The binder covers a patch of a Betaproteobacteria polymerase nucleotidyl transferase domain-containing protein where loops meet the ends of helices. The surface mixes exposed backbone, proline and phenylalanine rings, and side chains of both charges. The binder is a helical minibinder of 64 residues. All structures and binding effects described here are predictions, and nothing has been measured.

Target sequence: MLDLTPRQKAEVCAIVDAHLGRSRVRVFGSRAQRRAKPFSDLDLLVLGAPLGAALRGTLEEAFDESDLPFRVDIAEAALLSPAFRAAIEPQALPLG

Starting binder: MTPEEELIRLMEEFERYLGQMSVPEARDSILRQYELAMALGIPAHTARYRAAKKRFFAYAEANQ

Computed backbone of the complex, before any changes:
Amino acid sequence: MLDLTPRQKAEVCAIVDAHLGRSRVRVFGSRAQRRAKPFSDLDLLVLGAPLGAALRGTLEEAFDESDLPFRVDIAEAALLSPAFRAAIEPQALPLG
Amino acid sequence: MTPEEELIRLMEEFERYLGQMSVPEARDSILRQYELAMALGIPAHTARYRAAKKRFFAYAEANQ
Repeated sequence: MLDLTPRQKAEVCAIVDAHLGRSRVRVFGSRAQRRAKPFSDLDLLVLGAPLGAALRGTLEEAFDESDLPFRVDIAEAALLSPAFRAAIEPQALPLG
Repeated sequence: MTPEEELIRLMEEFERYLGQMSVPEARDSILRQYELAMALGIPAHTARYRAAKKRFFAYAEANQ
């Protein structure tokens, strides 16, 4: 279970589905570990091929224009160091 | 005070005095504005909240 209200989760899912599809996205960090504060970042892990600058920028803008009261940080699995990826992928949760 | 009156007061306070707030004070204002804006569902208030949120993020980055 993710530390997101139902309204927040719906908004995140709507943005992700509009551009990628939620099967490509996982949540890690404090919200996946159920230790987030209301202002904690939402850490998203994008699986598979890199997004490219245009799609990444479009996603960042969509989250900036959202109602969400916290920042959304996008990490791309294809671009992470092997060590960091190994640390987070087993703990990452589906968006749902 | 009604939730709408509280939201309007918070938005006016934030818009007028953000530069004199600490980052935690500004953050708490944004979080309360978010709660009230979502509960009320009034588009003009939601748009005003989004503008305040963007100003807060820039302010927090510049001051931290």

At the start, binder helix 2 lays R27 and L31 against target F39, with L31 also reaching target P38 and P69. Binder Y34 and M38 lie against target D67. From helix 3, Y49 and K53 hydrogen-bond to the backbone of target S66–L68, and F56 and F57 meet target F39 and F70, respectively. Binder R50, K54 and E61 pair with target D67, E65 and R71, in that order.

Each variant is built on the best design so far, the incumbent, and compared with it. All edits are to the binder.

## Variant 1: R27→F/Y34→M

R27→F/Y34→M is computed to be strongly unfavorable. Both positions are on helix 2, where R27 rests against target F39, and Y34 hydrogen-bonds to target Q8 while covering target D67 and P69. The variant cannot be placed reliably, so its contacts are unknown. Methionine has neither the ring nor the hydroxyl of tyrosine, a plausible cost, but either edit could be responsible.

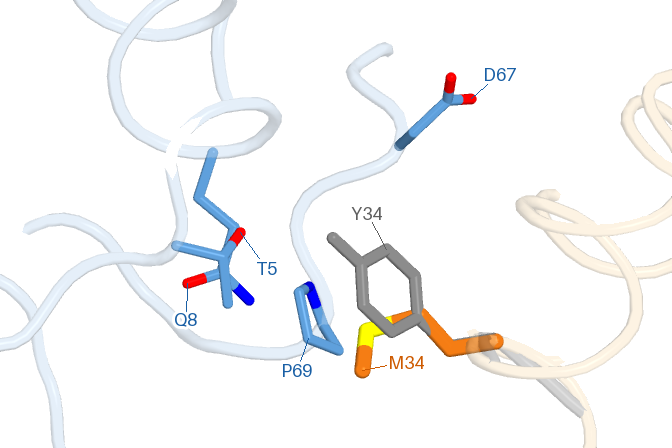
Binder Y34→M laid onto the earlier pose near target Q8, D67 and P69, with the old side chain gray, the new one orange and target residues blue. Dashes in these pictures mark polar contacts in a single prediction; some don't hold up in repeat predictions, and the text doesn't count them.

## Variant 2: G41→E/E61→D

With G41→E/E61→D the modelled interface improves, and both edits carry forward. Binder G41, in a loop, has no consistent contact, whereas the glutamate just brushes target R7. On helix 3, aspartate at 61 keeps the salt bridge to target R71 with a side chain one methylene shorter. The gain could come from placing an acid near the first arginine, from a less flexible partner for the second, or from both.

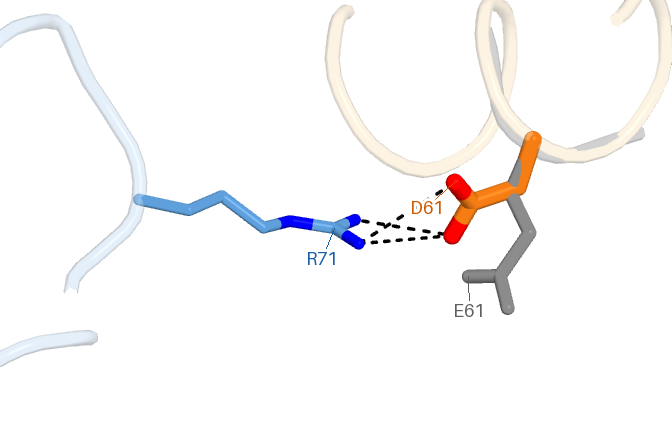
Binder E61→D beside target R71.

## Variant 3: S29→Y/D61→E

The predicted effect of S29→Y/D61→E is about neutral, so the incumbent stays. Position 29 on helix 2 makes no lasting contact as serine or tyrosine. Restoring glutamate at 61 leaves only a glancing contact with target R71 in place of the salt bridge. That weaker contact does not show in the overall result.

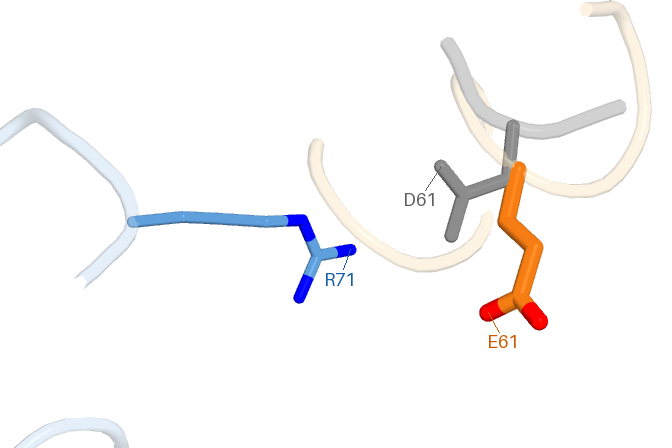
Binder D61→E next to target R71.

## Variant 4: R27→E/Y34→L/K53→D

Under R27→E/Y34→L/K53→D the modelled interface deteriorates sharply, and no dependable bound arrangement emerges. Besides altering the helix 2 residues that face target F39 and P69, this variant removes the helix 3 lysine that bonds to the backbone of target S66 and L68. Lysine can donate hydrogen bonds to carbonyl oxygens, which a charged aspartate cannot, and the nearby target residues are acidic. That makes position 53 a reasonable suspect, though it is not isolated here.

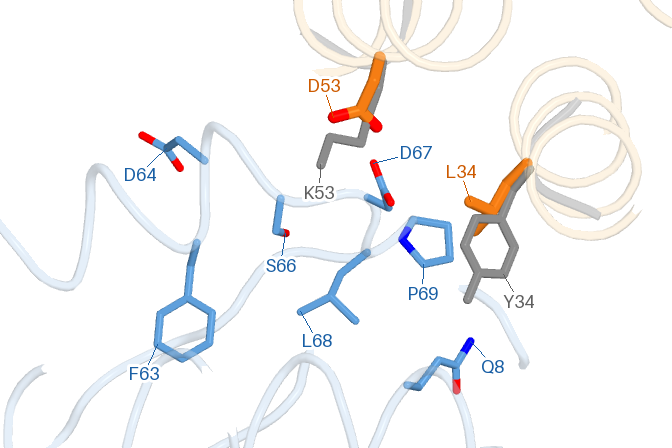
Binder K53→D and Y34→L laid onto the earlier pose, with target Q8, F63, D64 and S66–P69.

## Variant 5: R27→K/K53→E/F57→I

R27→K/K53→E/F57→I has a large negative predicted effect. Position 27 keeps its charge, but 53 again turns acidic. In the incumbent, binder F57 lies against target F70 and R71 and uses its backbone to hydrogen-bond to that arginine. Isoleucine retains the backbone groups but lacks the flat ring. With the variant's placement uncertain, it is unclear which loss matters most.

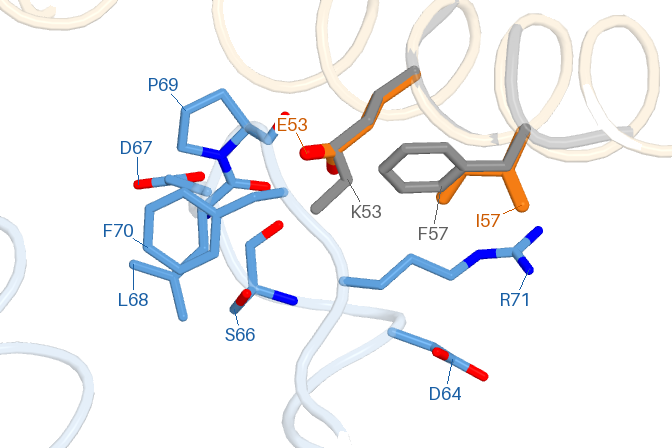
Binder K53→E and F57→I superposed on the earlier pose, with target D64 and S66–R71.

## Variant 6: R27→N/M38→V

The pair R27→N/M38→V is computed to be highly unfavorable. Binder M38, on helix 2, stretches to target R7 and D67, while binder R27 reaches target F39. Both replacements are shorter, and valine is also less comfortable in a helix than methionine. Lost reach is a possible explanation, but there is no trustworthy model of the complex to check it against.

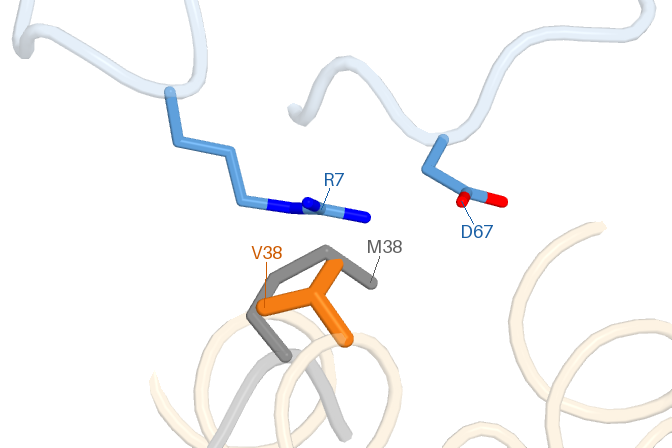
Binder M38→V with target R7 and D67.

## Variant 7: R9→Q/E35→D/A60→E

For R9→Q/E35→D/A60→E the predicted effect is positive, and all three edits enter the incumbent. Position 9 on helix 1 and position 35 on helix 2 have no stable target contact before or after. On helix 3, replacing A60 with glutamate creates a salt bridge to target R71, alongside the one from binder D61. This charge pairing is the most visible explanation, although the other edits may contribute through the binder's own fold.

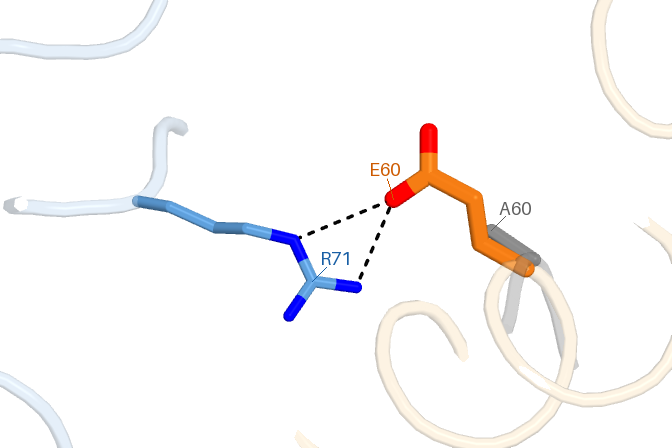
Binder A60→E beside target R71.

## Variant 8: R27→K/Y34→L/R50→L

R27→K/Y34→L/R50→L makes the modelled interface deteriorate severely, leaving the binder with no well-defined position. Binder R50, on helix 3, touches target S66 and forms a salt bridge with target D67, a pairing leucine cannot make. The tyrosine ring over target D67 and P69 goes too, and the residue facing target F39 changes. Stripping partners from around the target aspartate may account for much of the cost.

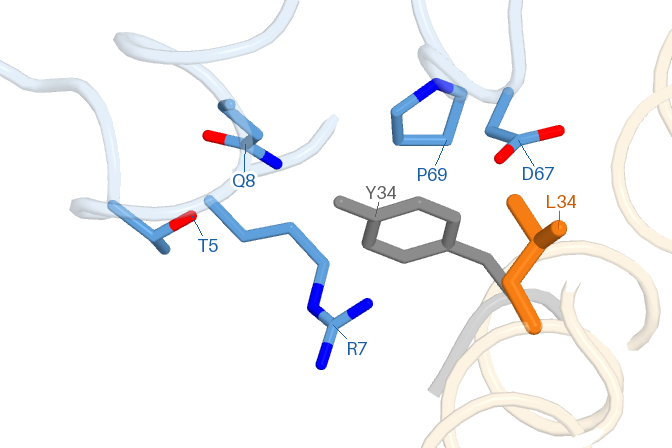
Binder Y34→L laid onto the earlier pose near target Q8, D67 and P69.

## Variant 9: Y34→F/F57→N/D61→S

The predicted effect of Y34→F/F57→N/D61→S is strongly negative, and the new contacts cannot be assigned. In this incumbent, binder Y34 sits against target D67 and P69 without its earlier bond to target Q8, so phenylalanine looks like a mild change. The other edits remove both a ring and a negative charge from beside target R71. They seem the likelier cause, but this does not establish that the tyrosine hydroxyl is dispensable.

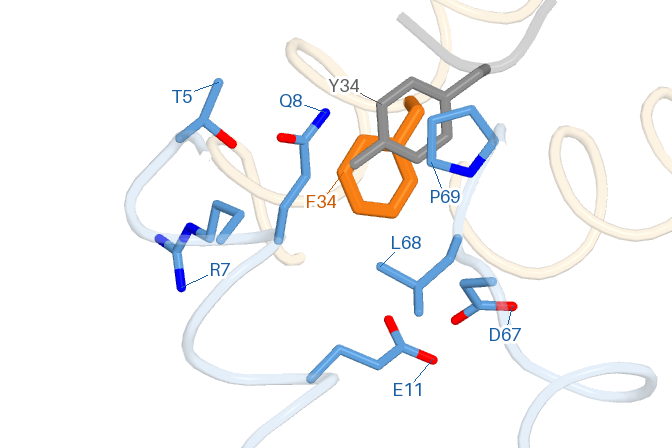
Binder Y34→F among target residues including Q8, D67, L68 and P69.

## Variant 10: Y17→D

Y17→D is computed to be strongly favorable and becomes the incumbent. Position 17 is on helix 1, and neither side chain has a steady hold on the target, so direct contacts do not explain the gain. In the new model, binder Y34 again bonds to target Q8, and binder E41 forms a salt bridge with target R7. An indirect effect on helix packing or overall charge is conceivable.

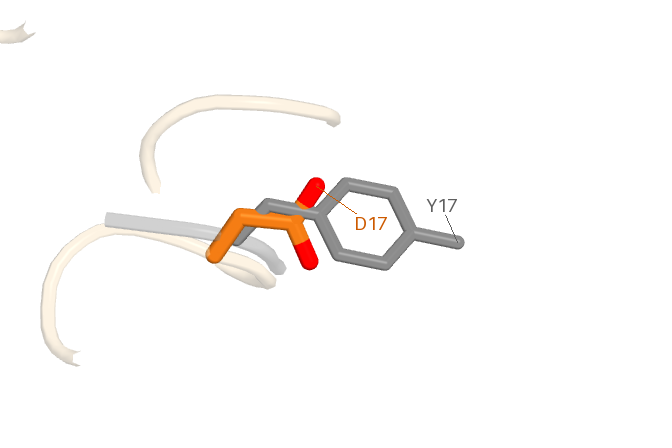
Binder Y17→D, with no target residue near enough to be drawn.

## Variant 11: K53→I

With K53→I alone, the modelled interface deteriorates. Isoleucine finds a nonpolar contact with target P69 but gives up the hydrogen bonds to the backbone of target S66 and L68. Binder R50 also loses touch with target S66. Hydrophobic packing here apparently does not make up for the lysine's polar contacts.

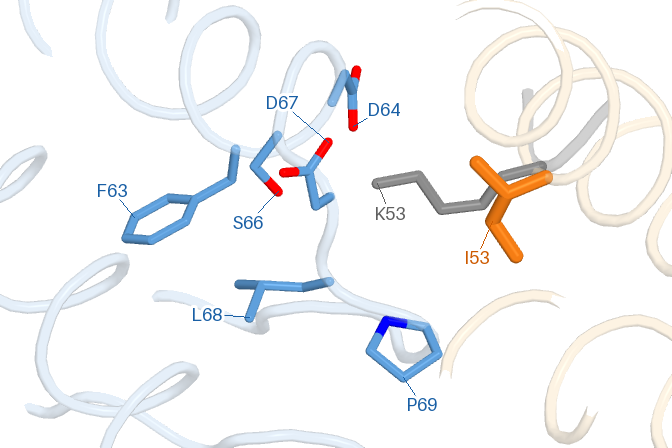
Binder K53→I with target F63, D64 and S66–P69.

## Variant 12: Y34→W/T46→D/K53→R

Together, Y34→W/T46→D/K53→R are computed to be very unfavorable. Tryptophan lies against target Q8, D67 and P69, trading the hydrogen bond to Q8 for one to the D67 backbone. Arginine at 53 keeps the lysine's bonds and adds others to the backbone of target F63 and D64 and to target S66. On helix 3, position 46 loses its faint contact with target D67, and R50 no longer rests on target S66.

The richer contacts do not explain the result. The larger side chains may strain the fit, or binder D46 may repel target D67. Either way, a model with more hydrogen bonds need not be predicted to bind better.

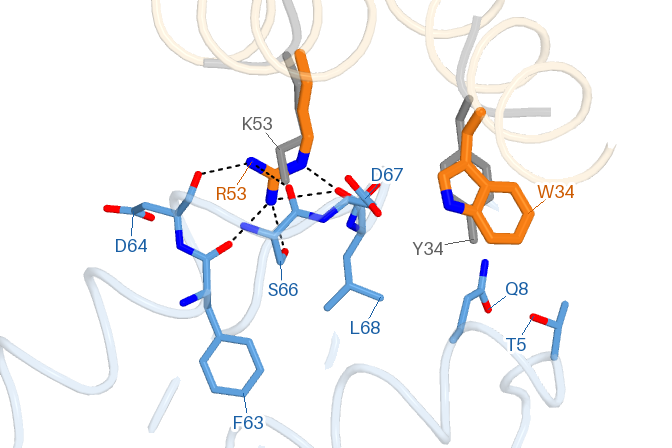
Binder K53→R and Y34→W with target Q8, F63, D64 and S66–L68.

## Variant 13: T46→R/F57→Y

T46→R/F57→Y is computed to be roughly neutral and is not kept. Binder R46 gains a salt bridge to target D67 but comes close to the like charge of target R7. Binder Y57 stays against target R71 and hydrogen-bonds to the backbone of target F70 and R71, while giving up the packing against F70. Binder L31 also loses target P69. These gains and losses may simply cancel.

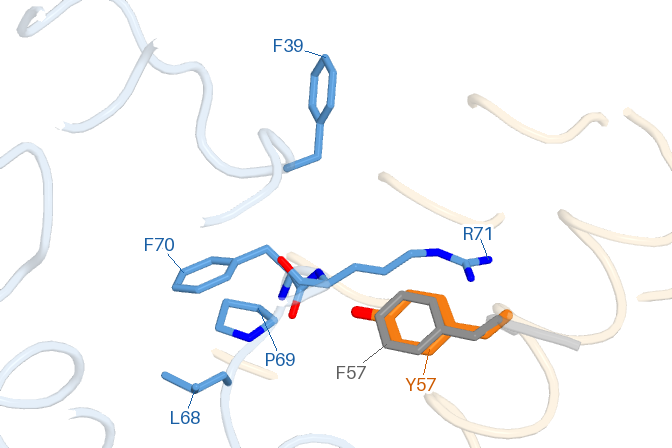
Binder F57→Y with target F39 and L68–R71.

## Variant 14: K53→E

By itself, K53→E has a large negative predicted effect, and no credible docking results. A carboxylate cannot replace the lysine's hydrogen bonds to the backbone of target S66 and L68, and it would sit near target D64 and D67. Isoleucine also loses those bonds but costs less, which suggests that repulsion adds to the penalty. This edit could be enough to explain variant 5, so that variant says little about isoleucine at 57.

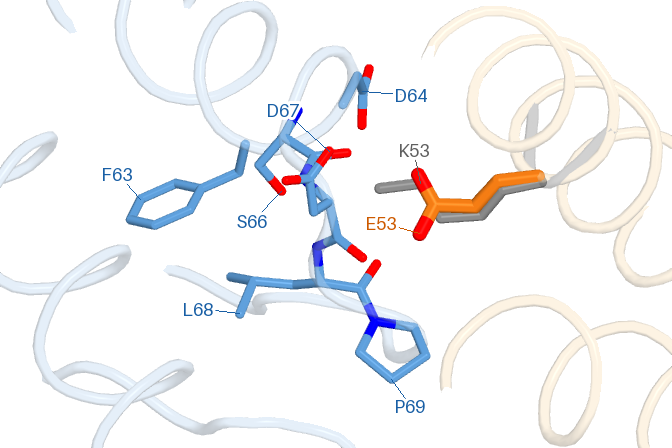
Binder K53→E laid onto the earlier pose, with target F63, D64 and S66–P69.

## Variant 15: R27→E/M38→I/F56→L

The modelled interface deteriorates with R27→E/M38→I/F56→L. Glutamate at 27 still leans on target F39, and leucine at 56 reaches the same ring, which binder F56 no longer steadily touches in the incumbent. Binder K53 gains contact with target P69. Against that, isoleucine at 38 keeps target R7 but loses target D67, and binder Y34 loses its bond to target Q8. The helix 2 losses may outweigh the added packing, though the charge reversal at 27 could also matter.

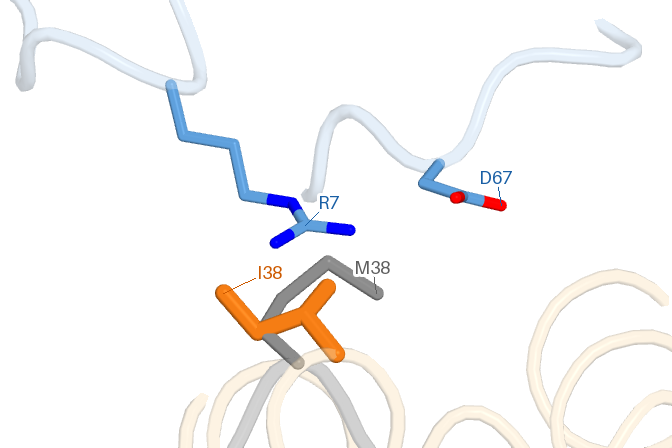
Binder M38→I with target R7 and D67.

## Variant 16: R27→Y

R27→Y is computed to be unfavorable. Tyrosine maintains the contact with target F39 and adds a hydrogen bond to the backbone of target P69. However, binder L31, one helical turn away, loses its contact with target F39. The rigid ring may win its bond at the expense of its neighbor's packing.

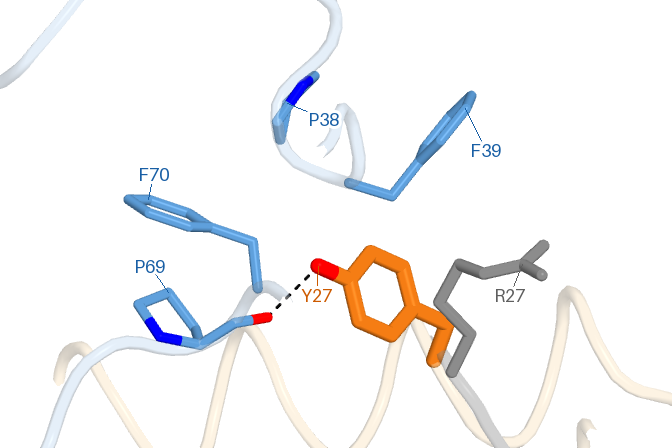
Binder R27→Y with target P38, F39, P69 and F70.

## Variant 17: F56→T/E60→D

For F56→T/E60→D the predicted effect is strongly negative, and the bound geometry becomes uncertain. Shortening binder E60 may put target R71 out of reach. Binder F56 has no persistent target contact in the incumbent, but swapping it for a small, β-branched residue could destabilize helix 3 or its packing within the binder. The two possibilities cannot be separated here.

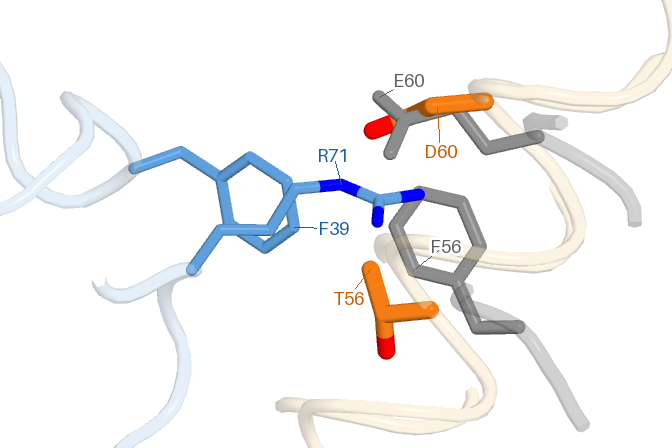
Binder E60→D and F56→T superposed on the earlier pose, with target F39 and R71.

## What the predictions favor

The best design is variant 10, which carries R9→Q/Y17→D/E35→D/G41→E/A60→E/E61→D and is computed to be far more favorable than the start.

Final binder: MTPEEELIQLMEEFERDLGQMSVPEARDSILRQYDLAMALEIPAHTARYRAAKKRFFAYEDANQ

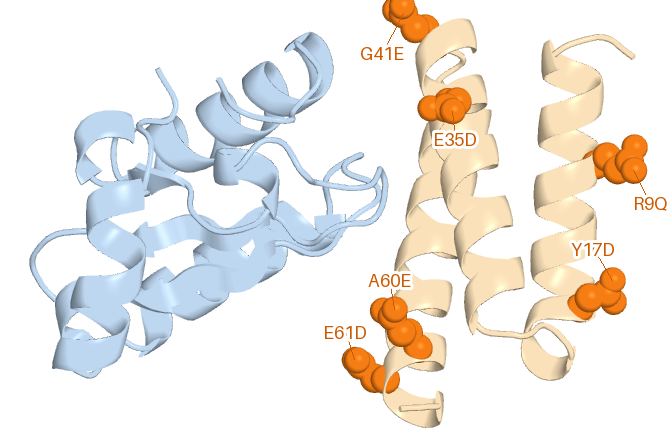
The final complex, with the target pale blue, the binder pale orange and side chains that differ from the start as orange spheres.

The predictions favor preserving the contacts around the target's S66–R71 loop. The clearest case is binder K53, a slender, positive hydrogen-bond donor to the loop backbone: isoleucine is unfavorable there, and glutamate much more so. Binder Y49 and R50 engage target D67, and binder K54 pairs with target E65, although positions 49 and 54 are never varied.

Around these, the best model keeps binder R27 and L31 against target F39, tyrosine at 34 over target P69, and a long methionine at 38 reaching target R7 and D67. It also keeps an aromatic ring at 57, where tyrosine appears tolerated. Most of this evidence comes from combined edits, so the individual preferences are tentative.

Every predicted gain includes a new acid outside that core. Binder E41 faces target R7, and binder E60 joins D61 at target R71. Aspartate at 17, the only edit shown to help on its own, has no direct partner. The predictions argue against an acid at 53, tyrosine at 27, and combinations that shrink or enlarge several core side chains, even when the replacements add contacts.